Researcher: How can a small protein settle on a surface crowded with carboxylates, where water competes for every polar group? That is the problem at this site on a bacterial 2Fe-2S iron-sulfur cluster-binding protein.

The target is: MTKVTYHSPTGSDVTLDVPPGVSIMQAAVKGGVDGILADCGGQRQCATCHVYVPEQYADQLPPMSEDEDDMLEITACERTDRSRLSCQLVMNDDIDHIDVELPEHQR

The starting binder, 94 residues long, is: DAEIRRFFRLIREAGSRALLRALRSIARRASGEMSPREAERRAEKLIRILNLLARLGMISARHAREMIAILSRNSSYPKFRRFLAAARRWLRSQ

Computed backbone of the complex, before any changes:
């Protein structure tokens, strides 16, 4: 189980226990976390699951594909070096805890 | 110069907020002087994004084809650098 803490732009934080093989987006939708949408059903064909990931976690996360890199240019909020699509961030047993920051909006 | 103005007219006609955001991101000034390789990479990425938006139905195939044609003719380093500068100016006026 990985503990994922979702930091809302309003200051409300939610922490969920995420099983291995489950993405940060999937857990957020199941757990009712505001600020992540899954309009494309978790497929990399929409940009509504954008999150910012602090740099300390970068080496623990799956590498960004070219498709994710292109999709990050069309997210509703500005792309930064910390931007990822949360549907691509699948948890595993080697990750104990991760923080993600939710953008102000997904649309 | 006429092609660059046509490119921005096509963006307005396409009416895609996603395309506008993508242009804003691609046109962002780098923290140093942009190298020719980086300029080429940005041009290729913008073309890929136009194809992506057309595939998703977010812009018409005709608009994508016309914008890609303009970019392809203006993708050399000095031309694309000028395109990016014009894009930044145009974005400020919108």
């Amino acid at each position: 189980m990985t503990k994922v803490t979702y930091h809302s732009p309003t200051g409300s934080d939610v922490t969920l226990d995420v099983p291995p093989g489950v993405s940060i987006m999937q857990a957020a939708v199941k757990g009712g976390v505001d600020g992540i949408l899954a309009d494309c059903g978790g497929q990399r064909q929409c940009a509504t699951c954008h999150v910012y990931v602090p740099e300390q976690y970068a080496d623990q996360l799956p590498p960004m594909s070219e498709d994710e890199d292109d999709m990050l240019e069309i997210t509703a909020c500005e792309r930064t070096d910390r931007s990822r699509l949360s549907c691509q961030l699948v948890m595993n047993d080697d990750i104990d805890h991760i923080d993600v920051e939710l953008p102000e909006h997904q649309r | 110069d006429a092609e660059i103005r046509r490119f921005f007219r096509l963006i307005r006609e396409a009416g895609s907020r996603a395309l506008l955001r993508a242009l804003r991101s691609i046109a962002r000034r780098a923290s140093g002087e942009m190298s020719p390789r980086e300029a080429e990479r940005r041009a290729e990425k913008l073309i890929r994004i136009l194809n992506l938006l057309a595939r998703l139905g977010m812009i018409s195939a005709r608009h994508a084809r016309e914008m890609i044609a303009i970019l392809s003719r203006n993708s050399s380093y000095p031309k694309f650098r000028r395109f990016l500068a014009a894009a930044r100016r145009w974005l400020r006026s919108q």

Modeller: Every structure and outcome here is predicted; none is measured. The site comprises an acidic helix and nearby loops. Each step changes the binder and is compared with the working design, the best so far. The starting binder has no reliably modelled position on the target.

Researcher: Are p.Lys45Leu, p.Arg48Glu and p.Leu53Ile together likely to hurt the interaction?

Modeller: Yes, they are predicted to hurt it. All lie in the binder's third helix. Losing two positive charges and adding a negative one may suit an acidic site poorly, but there is no dependable complex to confirm that.

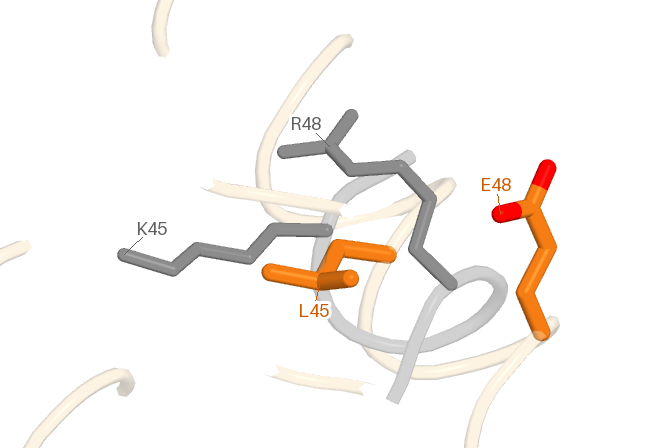
p.Lys45Leu and p.Arg48Glu in overlay, with old side chains gray and new ones orange; target residues, blue in close-ups, are too distant to appear here. Each close-up shows one of several predicted models, with close polar atoms joined by dashes; the text follows the consensus of the predictions, so the two can differ.

Researcher: Is p.Arg21His with p.Lys45Asn an upgrade or a downgrade?

Modeller: A predicted downgrade. The second and third helices each lose a positive charge, and the binder's placement stays uncertain.

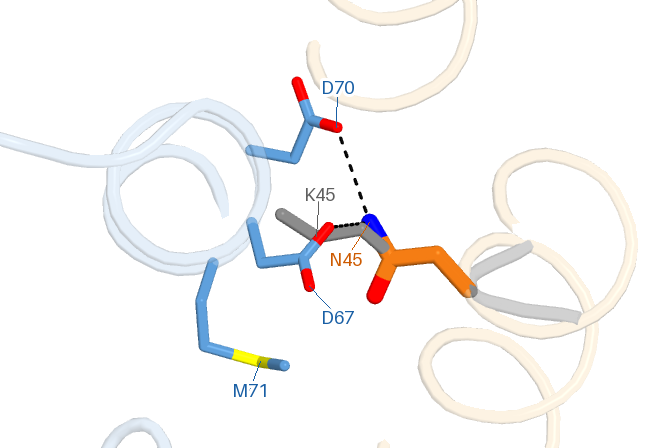
p.Lys45Asn in overlay, with target Asp67, Asp70 and Met71.

Researcher: Would p.Ala18Met with p.Arg21Asp raise or lower binding?

Modeller: Neither; predicted binding stays about the same. Both sit in the second helix, with no trustworthy contacts to interpret. We keep the starting design.

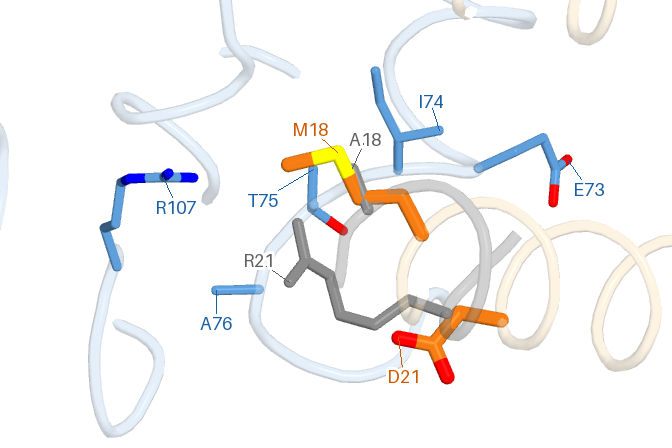
p.Arg21Asp and p.Ala18Met, with target residues Glu73 to Ala76 and Arg107.

Researcher: Do p.Ile49Arg and p.Leu56Thr compromise recognition?

Modeller: Yes, in the prediction. Two hydrophobic side chains on the third helix turn polar, and the docking remains too uncertain to explain the loss.

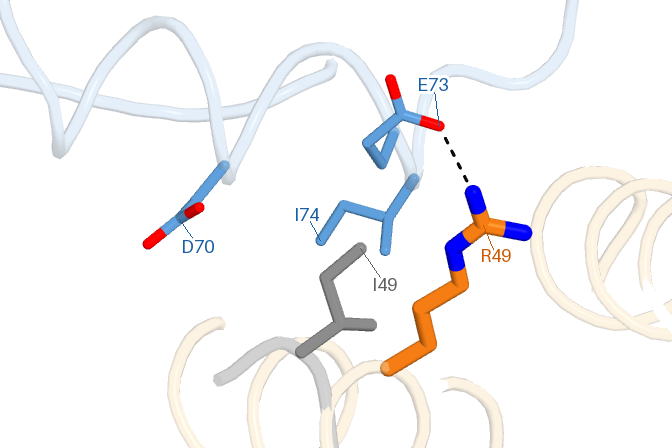
p.Ile49Arg, with target Asp70, Glu73 and Ile74.

Researcher: Is p.Leu53Trp likely to hurt?

Modeller: Yes, it likely does. The indole adds bulk to the third helix, but without a settled complex the cause is unclear.

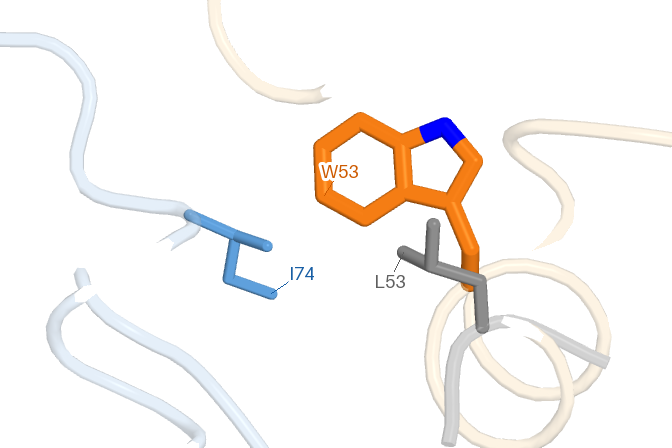
p.Leu53Trp, with target Ile74.

Researcher: Is p.Ala18Ile with p.Leu56His an upgrade or a downgrade?

Modeller: A predicted upgrade, and the pair enters the working design. The binder now docks convincingly. Its Ile18 rests against target Ile74, while its His56 hydrogen-bonds to the backbone of target Gln45 and lies against Gln45, Cys46 and Ile74. Covering that hydrophobic isoleucine from two helices plausibly anchors the binder, though neither change can be credited alone.

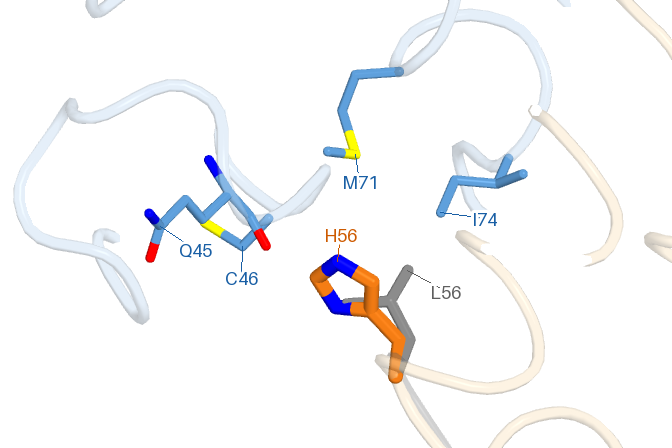
p.Leu56His in overlay, with target Gln45, Cys46, Met71 and Ile74.

Researcher: Would p.Ser25Arg raise or lower binding?

Modeller: Raise it, most likely, so it is carried forward. On the second helix, serine hydrogen-bonded to target Glu73. Arginine forms a salt bridge with that glutamate and lies along both it and target Arg79. The charge pairing apparently outweighs repulsion from Arg79.

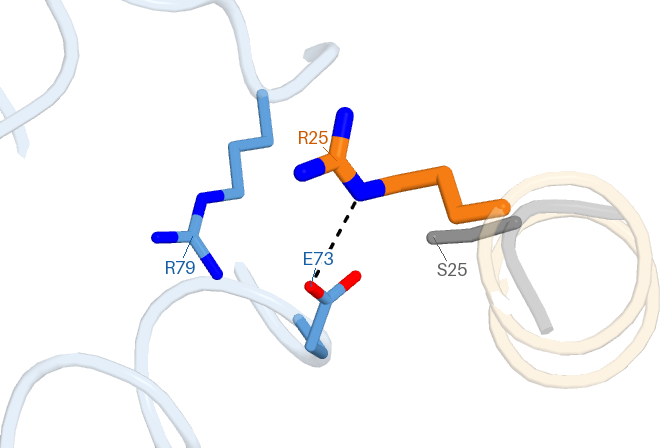
p.Ser25Arg, with target Glu73 and Arg79.

Researcher: Does p.Arg25Phe compromise recognition?

Modeller: Yes, as modelled. The ring touches target Glu73 but cannot form the salt bridge. The binder also shifts: its Arg21 trades hydrogen bonds to the backbone of target Glu73, Thr75 and Ala76 for one to Ile74 and some packing.

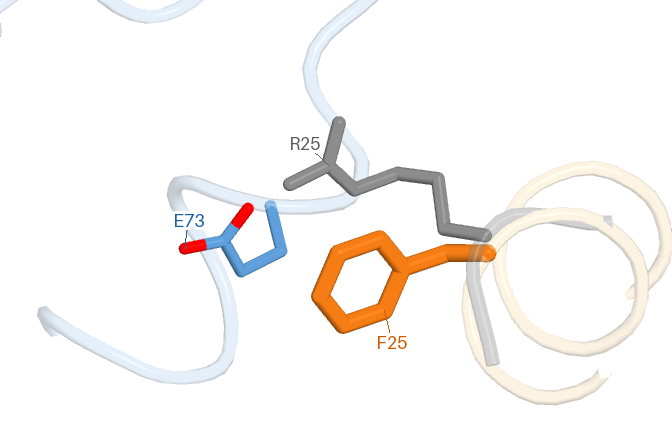
p.Arg25Phe in overlay, with target Glu73.

Researcher: Are p.Ile18Arg, p.Leu52Glu and p.His56Arg likely to hurt?

Modeller: Yes, they are expected to. Binder Leu52, on the third helix, lay against target Asp70 and Met71; the glutamate instead touches Ile74 and approaches the like-charged Asp39. Both new arginines bond to target backbone, but the bond from position 56 to target Gln45 goes. The binder moves, and its Arg21 loses the same three backbone bonds. New salt bridges from binder Arg21 and Arg25 apparently do not compensate.

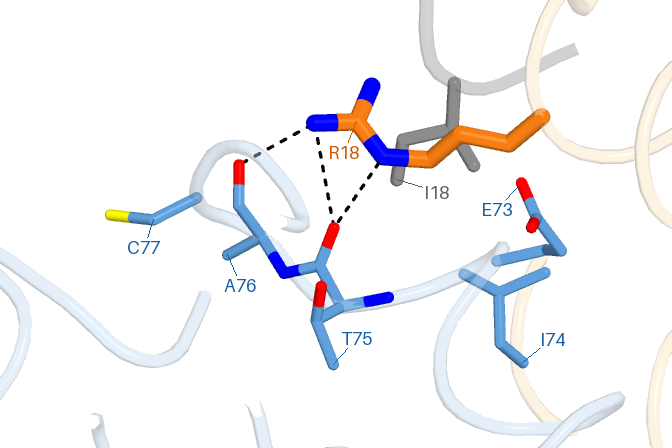
p.Ile18Arg, with target residues Glu73 to Cys77.

Researcher: Are p.Arg17Met, p.Ile49Gly and p.His56Trp an upgrade or a downgrade?

Modeller: A large predicted downgrade, leaving no credible docking. Binder Arg17 only grazed target Ala76, but Ile49 lay against target Glu73, and His56 bonded to target Gln45. Glycine removes packing and can loosen a helix, while tryptophan may not fit. Their shares cannot be separated.

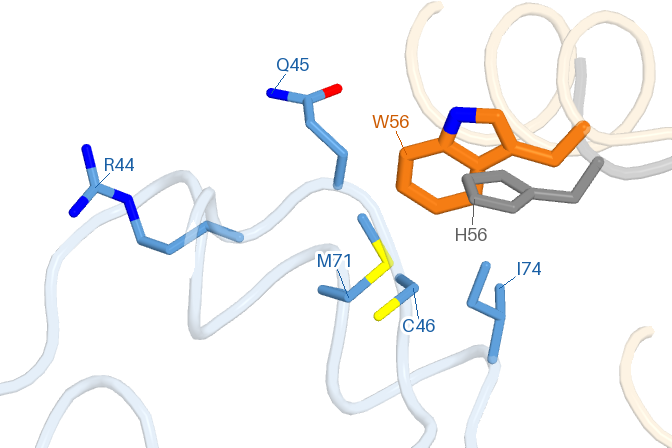
p.His56Trp laid onto the earlier pose, with target Arg44, Gln45, Cys46, Met71 and Ile74.

Researcher: Would p.Arg25Gln raise or lower binding?

Modeller: Lower it, most likely. Glutamine hydrogen-bonds to target Glu78 but gives up the salt bridge to Glu73. Binder Lys45 also loses its bridges to target Asp69 and Asp70, and binder Arg21 its bond to the Glu73 backbone. Small gains elsewhere seem insufficient.

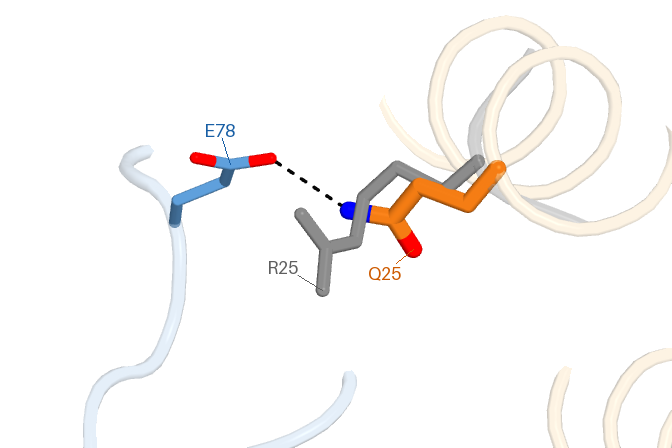
p.Arg25Gln in overlay, with target Glu78.

Researcher: Does p.Arg25Tyr compromise recognition?

Modeller: Yes, predicted recognition suffers. Like phenylalanine, tyrosine leans on target Glu73 without pairing with its charge, suggesting that contact alone is not enough.

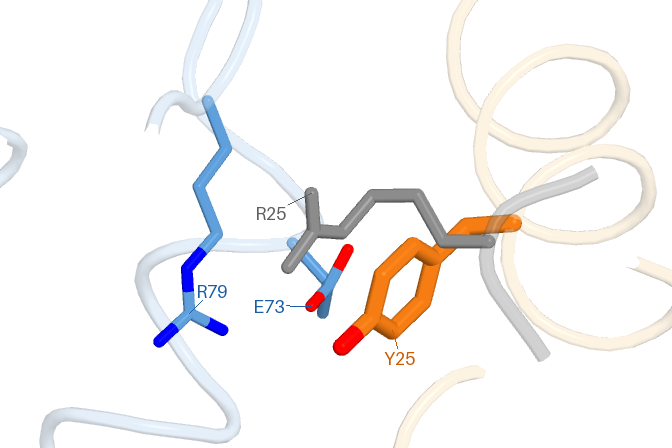
p.Arg25Tyr, with target Glu73 and Arg79.

Researcher: Are p.Arg21Leu, p.Lys45Arg and p.Leu52Arg likely to hurt?

Modeller: Yes, severely in the prediction, and the binder has no clear seat. Its Arg21 bonded to the backbone of target Glu73, Thr75, Ala76 and Cys77, which a leucine side chain cannot do. Position 45 keeps the charge that paired with target Asp69 and Asp70, while position 52 puts a charge where leucine met target Met71. Any of the three could contribute.

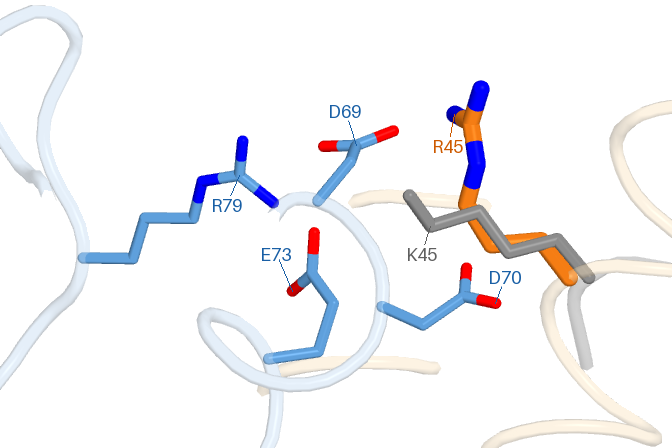
p.Lys45Arg laid onto the earlier pose, with target Asp69, Asp70, Glu73 and Arg79.

Researcher: Is p.Arg25Glu an upgrade or a downgrade?

Modeller: A large predicted downgrade, with no reliable complex. Attraction to target Glu73 presumably becomes repulsion, which would explain why this fares worse than the neutral replacements.

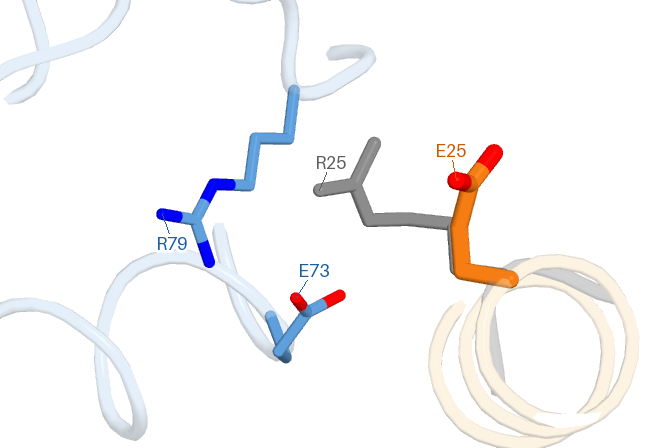
p.Arg25Glu laid onto the earlier pose, with target Glu73 and Arg79.

Researcher: Would p.Arg17Val with p.Leu53Tyr raise or lower binding?

Modeller: Lower it sharply, most likely, and the docking becomes uncertain. Binder Arg17 had only a light touch on target Ala76, whereas Leu53 nestled against target Ile74. A large ring may crowd that spot, consistent with the earlier tryptophan, though valine could also matter.

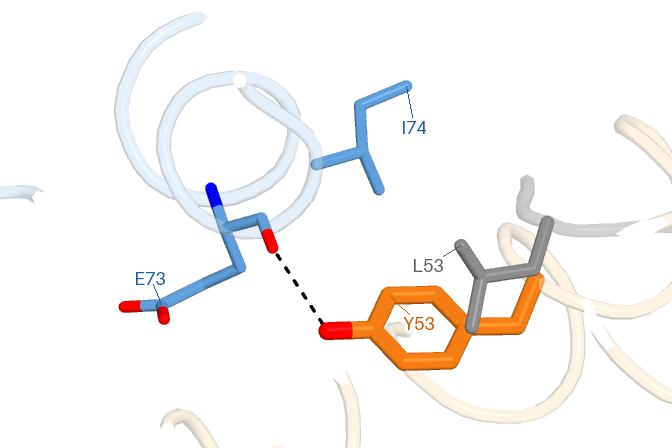
p.Leu53Tyr, with target Glu73 and Ile74.

Researcher: Does p.Ile18Asn compromise recognition?

Modeller: Yes, according to the prediction. Asparagine still touches target Ile74 and adds a hydrogen bond to the Glu73 backbone. But the binder slides, and its Arg21 loses three backbone bonds, even as it and Arg25 find new salt bridges. A nonpolar residue at 18 seems to hold the helix in better register.

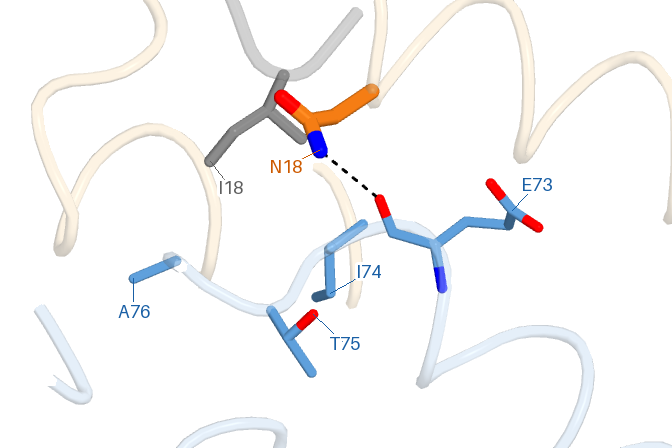
p.Ile18Asn, with target residues Glu73 to Ala76.

Researcher: Are p.Asp1Ser, p.Arg65Ser and p.Arg89Asp likely to hurt?

Modeller: No, they should actually help, by prediction, and all three join the working design. They sit at the binder's N-terminus and in its fourth and fifth helices. None touches the target consistently before or after, so contacts do not explain the gain.

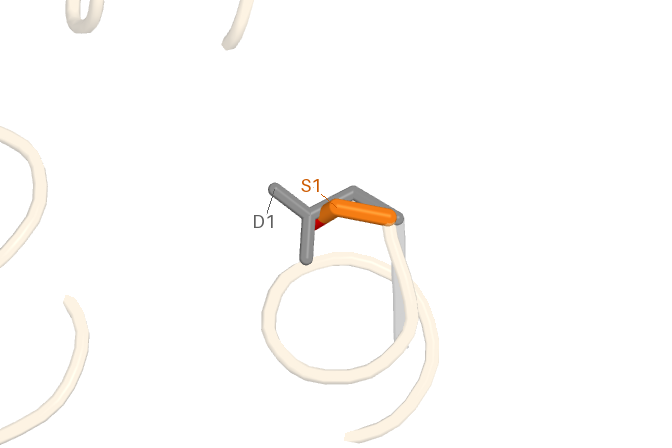
p.Asp1Ser, with no target residue near enough to show.

Researcher: Is p.Ile49Val an upgrade or a downgrade?

Modeller: A predicted upgrade, and it is kept. Valine still rests on target Glu73, and binder Lys45 gains a hydrogen bond to the backbone of target Asp69. Removing one carbon may let the third helix sit more snugly.

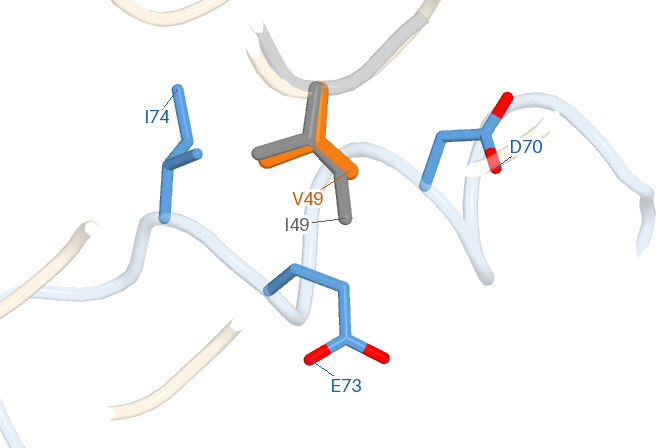
p.Ile49Val, with target Asp70, Glu73 and Ile74.

Researcher: Would p.Val49Arg with p.Leu53Gln raise or lower binding?

Modeller: Lower it greatly, most likely, with no convincing complex left. The nonpolar side chains that met target Glu73 and Ile74 both turn polar. Even beside a glutamate, arginine may be too large, although it was never tried alone here.

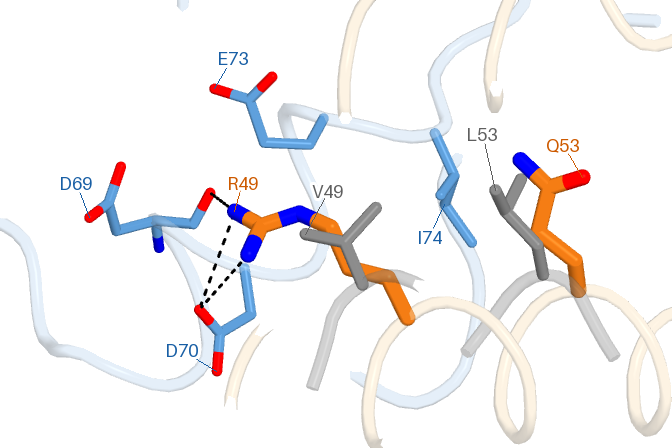
p.Val49Arg and p.Leu53Gln, with target Asp69, Asp70, Glu73 and Ile74.

Researcher: Which design comes out best overall?

Modeller: The one carrying p.Asp1Ser, p.Ala18Ile, p.Ser25Arg, p.Ile49Val, p.Leu56His, p.Arg65Ser and p.Arg89Asp. It is predicted to bind far better than the start, with a confidently modelled interface.

Its sequence is: SAEIRRFFRLIREAGSRILLRALRRIARRASGEMSPREAERRAEKLIRVLNLLARHGMISARHASEMIAILSRNSSYPKFRRFLAAARDWLRSQ

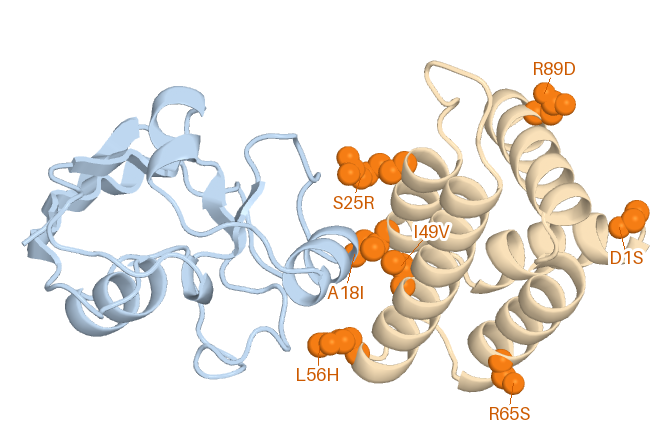
The final complex, with the target pale blue, the binder pale orange and side chains differing from the start as orange spheres.

Researcher: What does this target want from a binder?

Modeller: The predictions favor a largely nonpolar center bordered by positive charge. Binder Ile18, Leu53, His56 and Met58 surround target Ile74, while binder Leu52 and His56 cover target Met71. A compact valine at binder position 49 suits the spot against target Glu73.

Around that center, binder Lys45 pairs with target Asp69, Asp70 and Glu73, and binder Arg48 with target Glu66 and Asp70. Binder Arg25 also pairs with Glu73, and outperforms every alternative tried there. Binder Arg21 bonds to the backbone of target Glu73, Thr75 and Cys77, and binder Arg17 to that of Ala76.

The predictions argue against a neutral or, especially, acidic residue at binder position 25, polar residues at 18 and large rings at 53. Less certainly, since these came only in combinations, they disfavor arginine or glycine at 49 and charges at 52. They also disfavor shifts that gain new contacts at the cost of binder Arg21's hold on the target backbone.